Client: The target is Gar1, an H/ACA RNA-protein complex protein from Methanothermococcus. Its site mixes greasy and aromatic side chains with charged ones, across strands and loops. How does a minibinder cover the former while accommodating the latter?

The target sequence is MKKVKLLHNLPNGRIIGRTNYQPKINTPIFLDSFGKKRLGKIYDIFGPLDRPYLNIIPASSALRDKALEKGEAFILQKGKKTKGKRKGSPRRK

The starting binder is GPPAPPYFRAEMFKLMKLMPEELKREGARELIEFLRKNGIDAKKVLKGKSVEENINILKKAKPELAREIEPYAQFIEELVKILKEQ

The predicted pose of the binder on its target:
């Protein structure tokens, strides 16, 4: 699983996060590195290609508050070809 | 009317209005630095009257960077505000 830094909540209930890689829109995002406690999903991506900002929709205000207290969240990196023995290095250019 | 450029979707405008000023300024300063590293002095170049004009100015100046400039487009308005304060 790859880390997402959580920066701020917004008045509309969304969370602004940031990564150093390009995640996929609609990817589930989790409170824990094992993917057991779902926080919500990535709604949109904007900003620099190598350090994008994320618009995250939390599943509840309680989960949002807990996530912001932790300051980080986790997603499953796509692009793996097998059972996850490989690092999350994408094969696209 | 003509379709909005992809970087100015209505949801993105709403998001930027809700963004804390500190986050918008951070993104705009990063864009200034990105342009400077690529030979563009933002204060001298961005004289357009709109965000769209300024994006076109940047794309004309460095067409090879257009794909990298487009995702930054949301921060151009804040960048121009910073430049006017100087």
């Amino acid at each position: 699983m790859k880390k997402v830094k959580l920066l701020h909540n917004l008045p509309n209930g969304r969370i602004i996060g940031r990564t150093n890689y390009q995640p996929k829109i609609n990817t589930p995002i989790f409170l824990d590195s094992f993917g057991k406690k779902r926080l919500g999903k990535i709604y949109d991506i904007f900003g620099p290609l190598d350090r994008p900002y994320l618009n995250i929709i939390p599943a509840s205000s309680a989960l949002r508050d807990k996530a912001l207290e932790k300051g980080e969240a986790f997603i499953l990196q796509k692009g793996k070809k097998t059972k996850g023995k490989r690092k999350g290095s994408p094969r696209r250019k | 009317g003509p379709p909005a450029p992809p970087y100015f979707r209505a949801e993105m405008f709403k998001l930027m209005k809700l963004m804390p000023e500190e986050l918008k300024r951070e993104g705009a300063r990063e864009l200034i630095e990105f342009l400077r590293k690529n030979g563009i002095d933002a204060k001298k170049v961005l004289k357009g009257k709109s965000v769209e004009e300024n994006i076109n100015i940047l794309k004309k100046a460095k067409p090879e960077l257009a794909r990298e400039i487009e995702p930054y487009a949301q921060f151009i308005e804040e960048l121009v505000k910073i430049l006017k304060e100087q």

Consultant: All structures here are computed, as is every verdict on whether binding rises, falls or holds. Initially, binder M12, L15 and M19 cover a patch around target I16 and F46, and binder P71, Y72 and F75 lie along the stretch from target F46 to Y53. Binder R9 and E30 form salt bridges with target D44 and R18, respectively. Each mutant is compared with the parent sequence, the best design up to that point.

Client: What does M12I do, in the binder's helix 1?

Consultant: Predicted affinity increases. Isoleucine rests against target F46 just as methionine does, while binder M19 loses target I16. The contacts don't explain the gain, though a stiffer, branched side chain may pay less to settle on the ring. M12I enters the parent sequence.

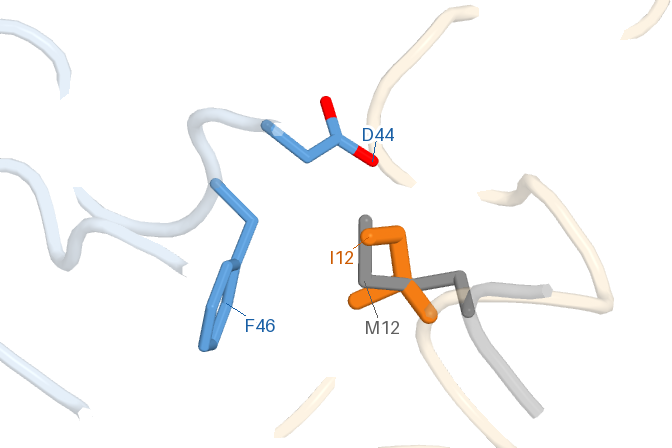
M12I beside target D44 and F46, with the old side chain gray, the new one orange and target residues blue. The close-ups each come from a single predicted structure, whose polar contacts are dashed; the text goes by what most predictions agree on, which may be fewer bonds.

Client: And L31M in helix 2 with A61I in helix 3?

Consultant: The predicted effect is positive, and both are kept. Neither position has steady contact with the target before or after, though binder P71 now leans on target G47. Better packing within the binder is a possibility, but neither substitution can be credited alone.

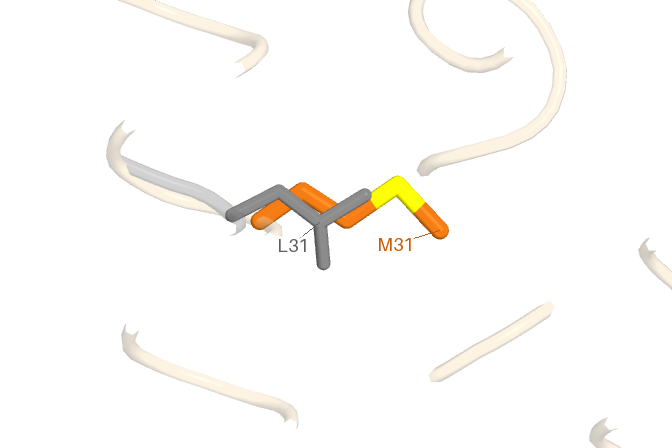
L31M, with no target residue close enough to draw.

Client: What about P71G, in helix 4?

Consultant: It is predicted to strengthen binding. Proline sits against target G47 and L49, whereas glycine only grazes G47 and P48. Binder M19 also trades target F46 for I16. Removing the rigid ring may let the helix settle more comfortably beside this target loop. The parent sequence takes on P71G.

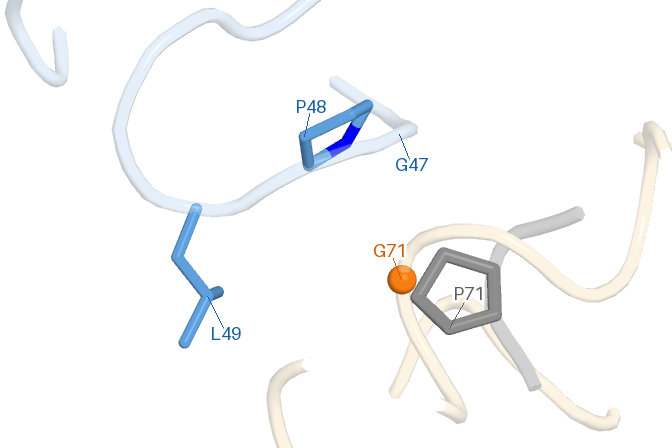
P71G near target G47, P48 and L49.

Client: How does E30K fare, in helix 2?

Consultant: Predicted affinity decreases sharply. The salt bridge to target R18 gives way to two positive charges side by side. Turning attraction into repulsion is the likely cost, and the parent sequence keeps its glutamate.

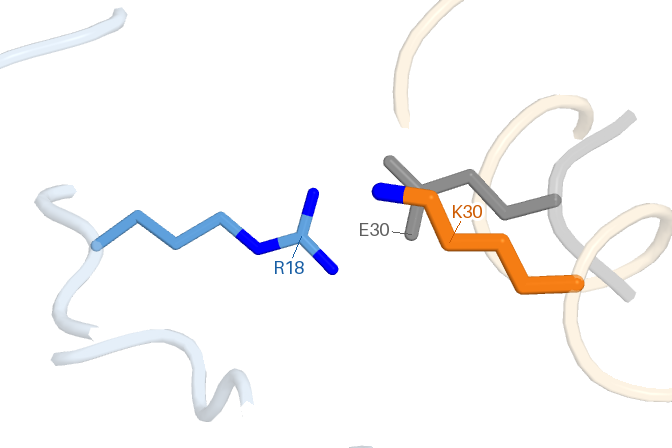
E30K beside target R18.

Client: And if G27N accompanies E30K?

Consultant: That mutant is far inferior by the score. In the parent sequence, G27 brushes target Y53 and E30 pairs with target R18, but the mutant cannot be placed reliably, so its contacts are unknown. Since E30K is damaging alone, this says little about the asparagine.

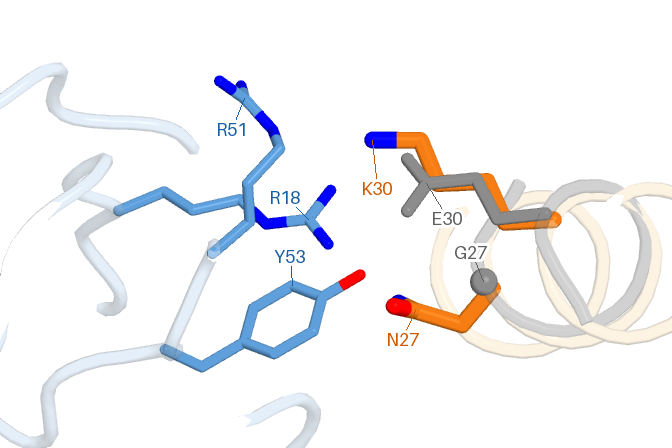
G27N and E30K laid onto the parent's pose, near target R18, R51 and Y53.

Client: What happens with Y72S and Q74Y in helix 4?

Consultant: Predicted affinity is lower, so neither is kept. The tyrosine at 72 lies against target P48, which serine scarcely reaches. At 74, glutamine and tyrosine both contact target F46. Aromatic rings sit well on proline, so losing that pairing may outweigh the contacts binder L15 and M19 pick up, although the substitutions aren't separated.

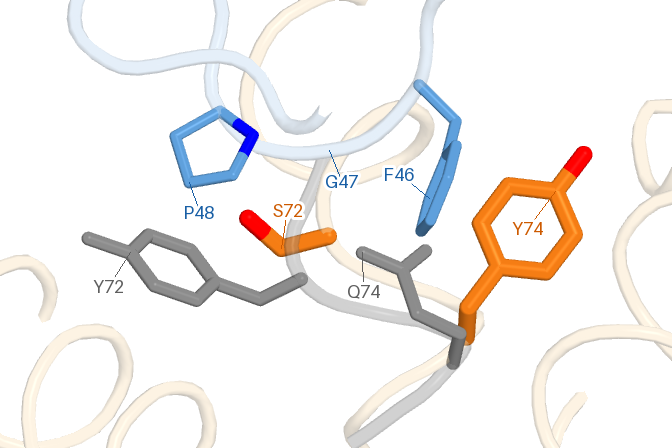
Y72S and Q74Y near target F46, G47 and P48.

Client: How about P3A in the opening loop with M16Y in helix 1?

Consultant: Together they are predicted to weaken binding greatly. Alanine gives up the proline's contact with target R91, and tyrosine loses the methionine's light touch on target F46. Hydrogen bonds also vanish from binder R9 to the backbone of target I45, and from binder E11 to target Y43. The disturbance spreads, and either substitution could be responsible.

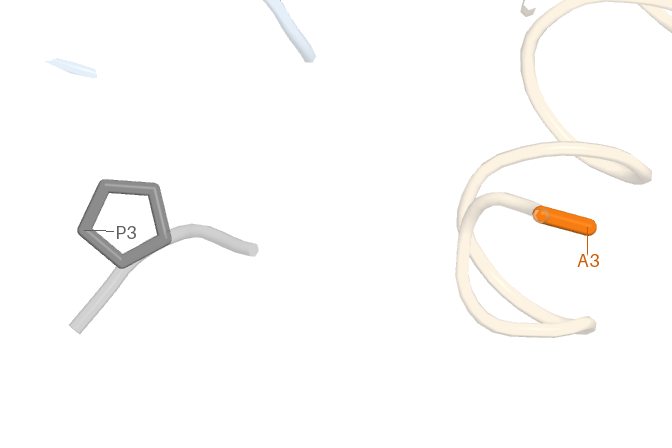
P3A, with the old binder laid onto the new pose and no target residue close enough to draw.

Client: What of P20E, in the loop after helix 1?

Consultant: The predicted effect is strongly negative. Glutamate still meets target H8, as proline does, and neighbouring binder M19 switches from target I16 to F46. Those contacts hardly explain so large a drop. Proline restricts the backbone, so it may be holding this loop in a useful shape.

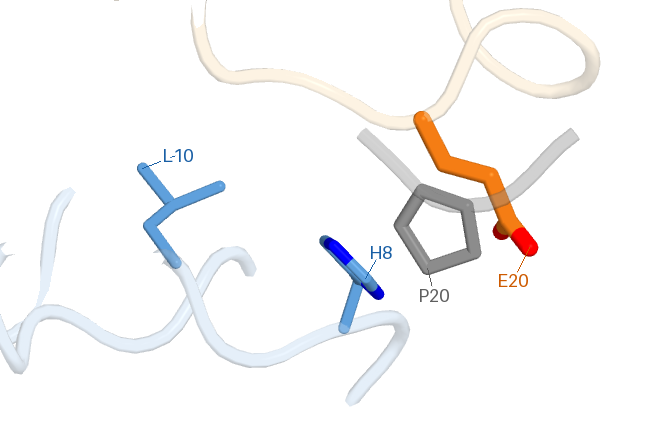
P20E near target H8 and L10.

Client: And L18A, in helix 1?

Consultant: Predicted affinity decreases. Leucine reaches target N12, whereas alanine contacts target P11 instead. The shorter side chain probably covers less of this target loop, and leucine stays.

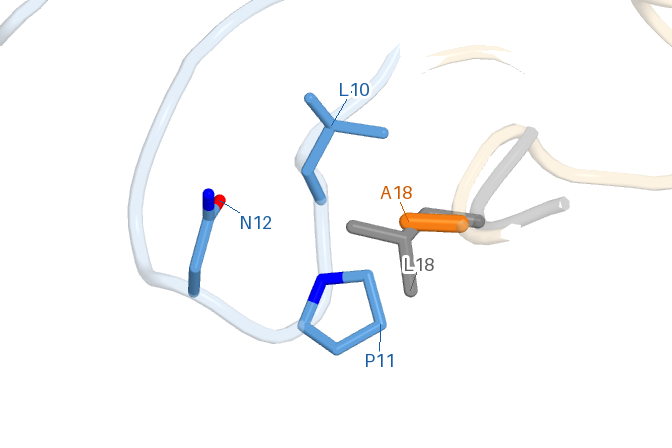
L18A near target L10, P11 and N12.

Client: What about R9K, in the opening loop, together with L18E?

Consultant: Predicted affinity is much lower. Lysine preserves the salt bridge with target D44 but lacks arginine's hydrogen bond to the backbone of target I45. Glutamate at 18 moves from target N12 to P11, as alanine does. Arginine's broad tip can serve several partners at once, and a charge may suit position 18 poorly, so both could contribute.

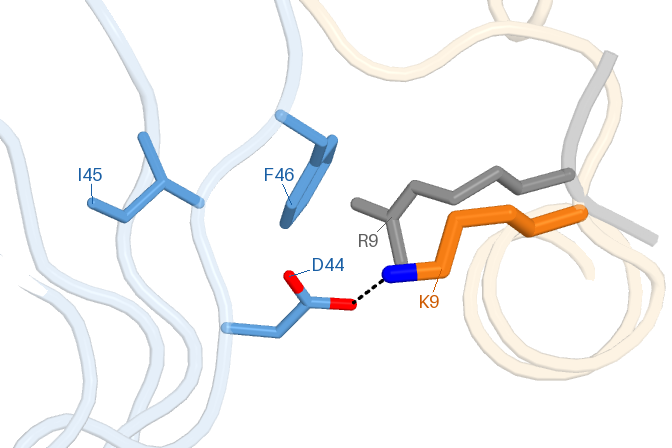
R9K beside target D44, I45 and F46.

Client: What does M16E do by itself?

Consultant: It is predicted to weaken binding substantially. The faint contact with target F46 disappears and the binder shifts. Binder R9 loses target D44 and I45, and binder I12 leaves F46. New contacts, including a backbone hydrogen bond between binder G71 and target G47, apparently don't compensate. Methionine may help seat helix 1 despite touching so little, which would also fit the mutant containing M16Y.

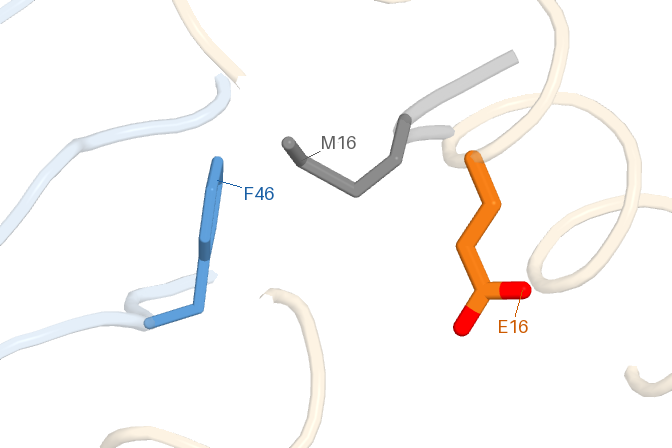
M16E near target F46.

Client: And F75Y, in helix 4?

Consultant: This mutant is markedly inferior by the score. The ring stays against target Y53 and adds a hydrogen bond to it, while binder L23 loses target L7. Perhaps accommodating the hydroxyl costs desolvation or displaces nearby packing. An extra hydrogen bond need not mean a better interface.

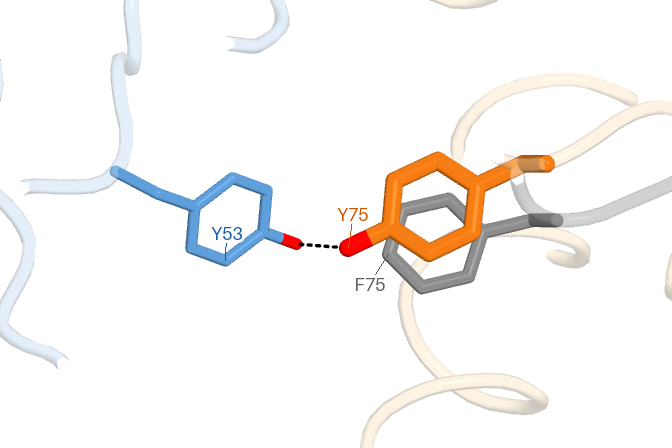
F75Y beside target Y53.

Client: How do P6D, in the opening loop, and E30L do together?

Consultant: Predicted affinity decreases steeply, and no dependable binding arrangement emerges. P6 has no steady target contact in the parent sequence, while leucine at 30 could not form the salt bridge to target R18. That loss is a reasonable suspect given E30K, but the aspartate may contribute too.

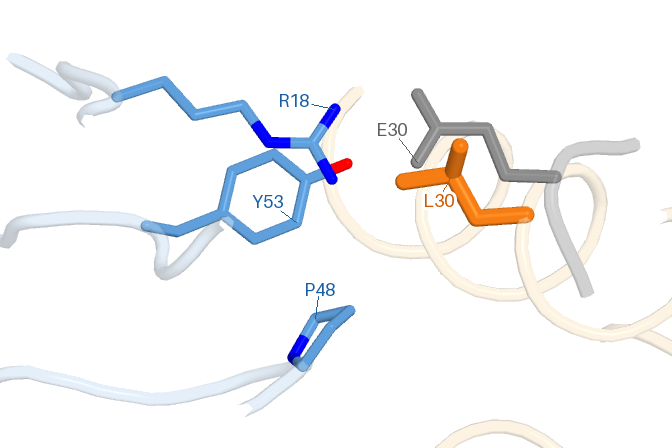
E30L laid onto the parent's pose, near target R18, P48 and Y53.

Client: What about R9Y with R67Y, the latter in helix 4?

Consultant: The predicted effect is negative and large. Tyrosine at 9 loses both the bridge to target D44 and the hydrogen bond to target I45, with nothing steady in their place. Position 67 just skims target L49 either way. The contacts point toward position 9, though this pair doesn't isolate it.

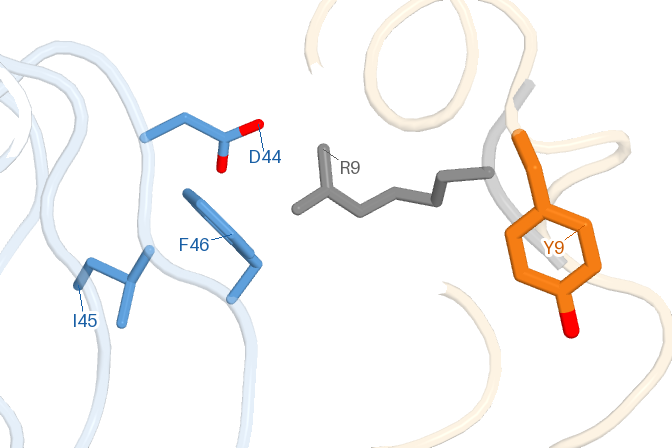
R9Y near target D44, I45 and F46.

Client: And P20V?

Consultant: Predicted affinity is far lower. Proline rests on target H8, but with valine the binder's placement is too uncertain to read contacts. Since a charged and a nonpolar replacement both fare badly, proline's backbone geometry seems the likelier requirement than greasiness alone.

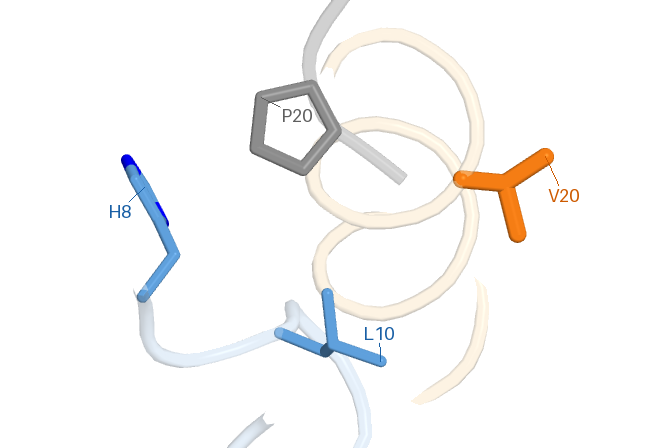
P20V laid onto the parent's pose, near target H8 and L10.

Client: What happens with G71L and Y72W?

Consultant: Predicted affinity is essentially unchanged, and the parent sequence stays. Leucine reaches target L49, replacing glycine's glancing contacts, and tryptophan takes over the tyrosine's place on target P48. This edge seems to have room for bulk, although the two effects could be cancelling.

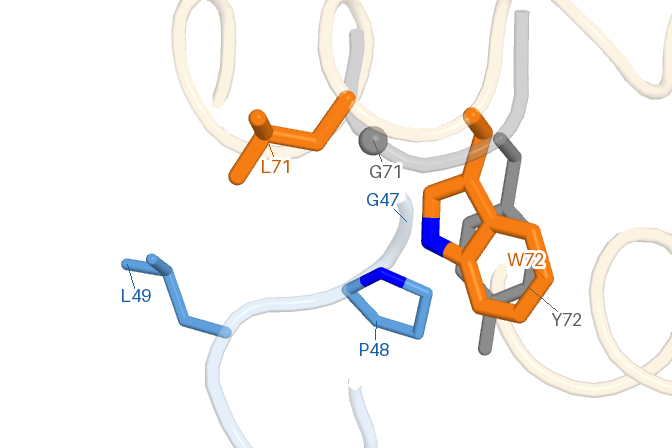
G71L and Y72W near target G47, P48 and L49.

Client: And P6A?

Consultant: The predicted effect is neutral, so it isn't adopted. Neither proline nor alanine holds a target contact here, and unlike position 20, this one appears not to depend on the ring.

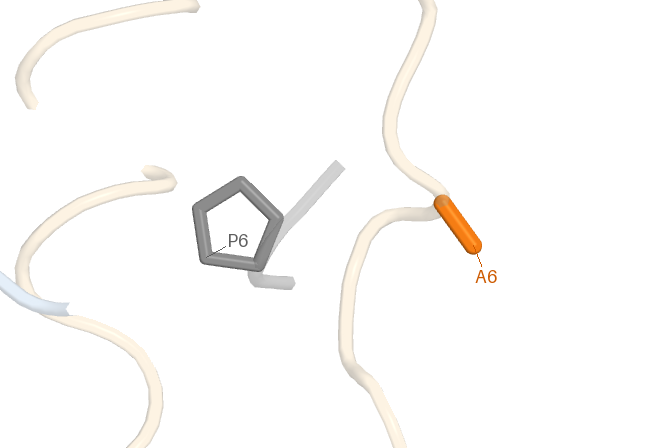
P6A, with the old binder laid onto the new pose and no target residue close enough to draw.

Client: Which design comes out best overall?

Consultant: The one carrying M12I, L31M, A61I and P71G. It is far superior to the start by the score, and its interface is predicted with confidence.

Its sequence is GPPAPPYFRAEIFKLMKLMPEELKREGAREMIEFLRKNGIDAKKVLKGKSVEENINILKKIKPELAREIEGYAQFIEELVKILKEQ

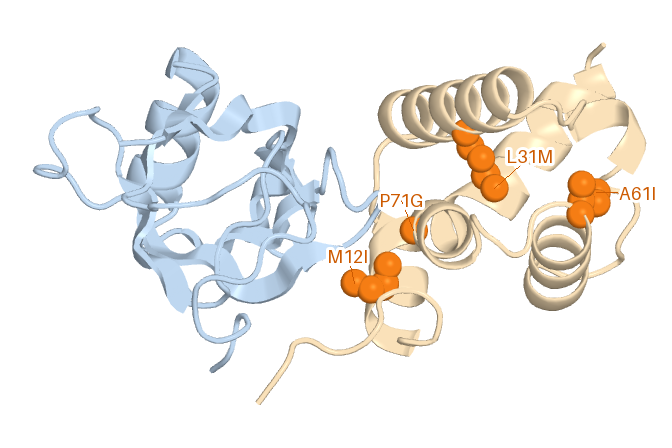
The final complex, with the target pale blue, the binder pale orange and side chains that differ from the start as orange spheres.

Client: What does this target want from a binder, then?

Consultant: The predictions favor a nonpolar centre with matched charges around it. In the centre, binder I12 and Q74 meet target F46, binder L15 spans target L10, F46 and N55, and binder M19 and L23 cover target I16 and L7. Around these, they favor arginine at 9 for target D44 and the I45 backbone, and glutamate at 30 for target R18. Binder E11 hydrogen-bonds to target Y43, though it is never varied.

They also favor methionine at 16, leucine at 18 for target N12, proline at 20 beside target H8, phenylalanine at 75 for target Y53, and probably an aromatic ring at 72 for target P48. The things to avoid, by these predictions, are a positive charge facing target R18, an acid at binder 16, a hydroxyl on the ring at 75, replacing the proline at 20, and restoring the one at 71.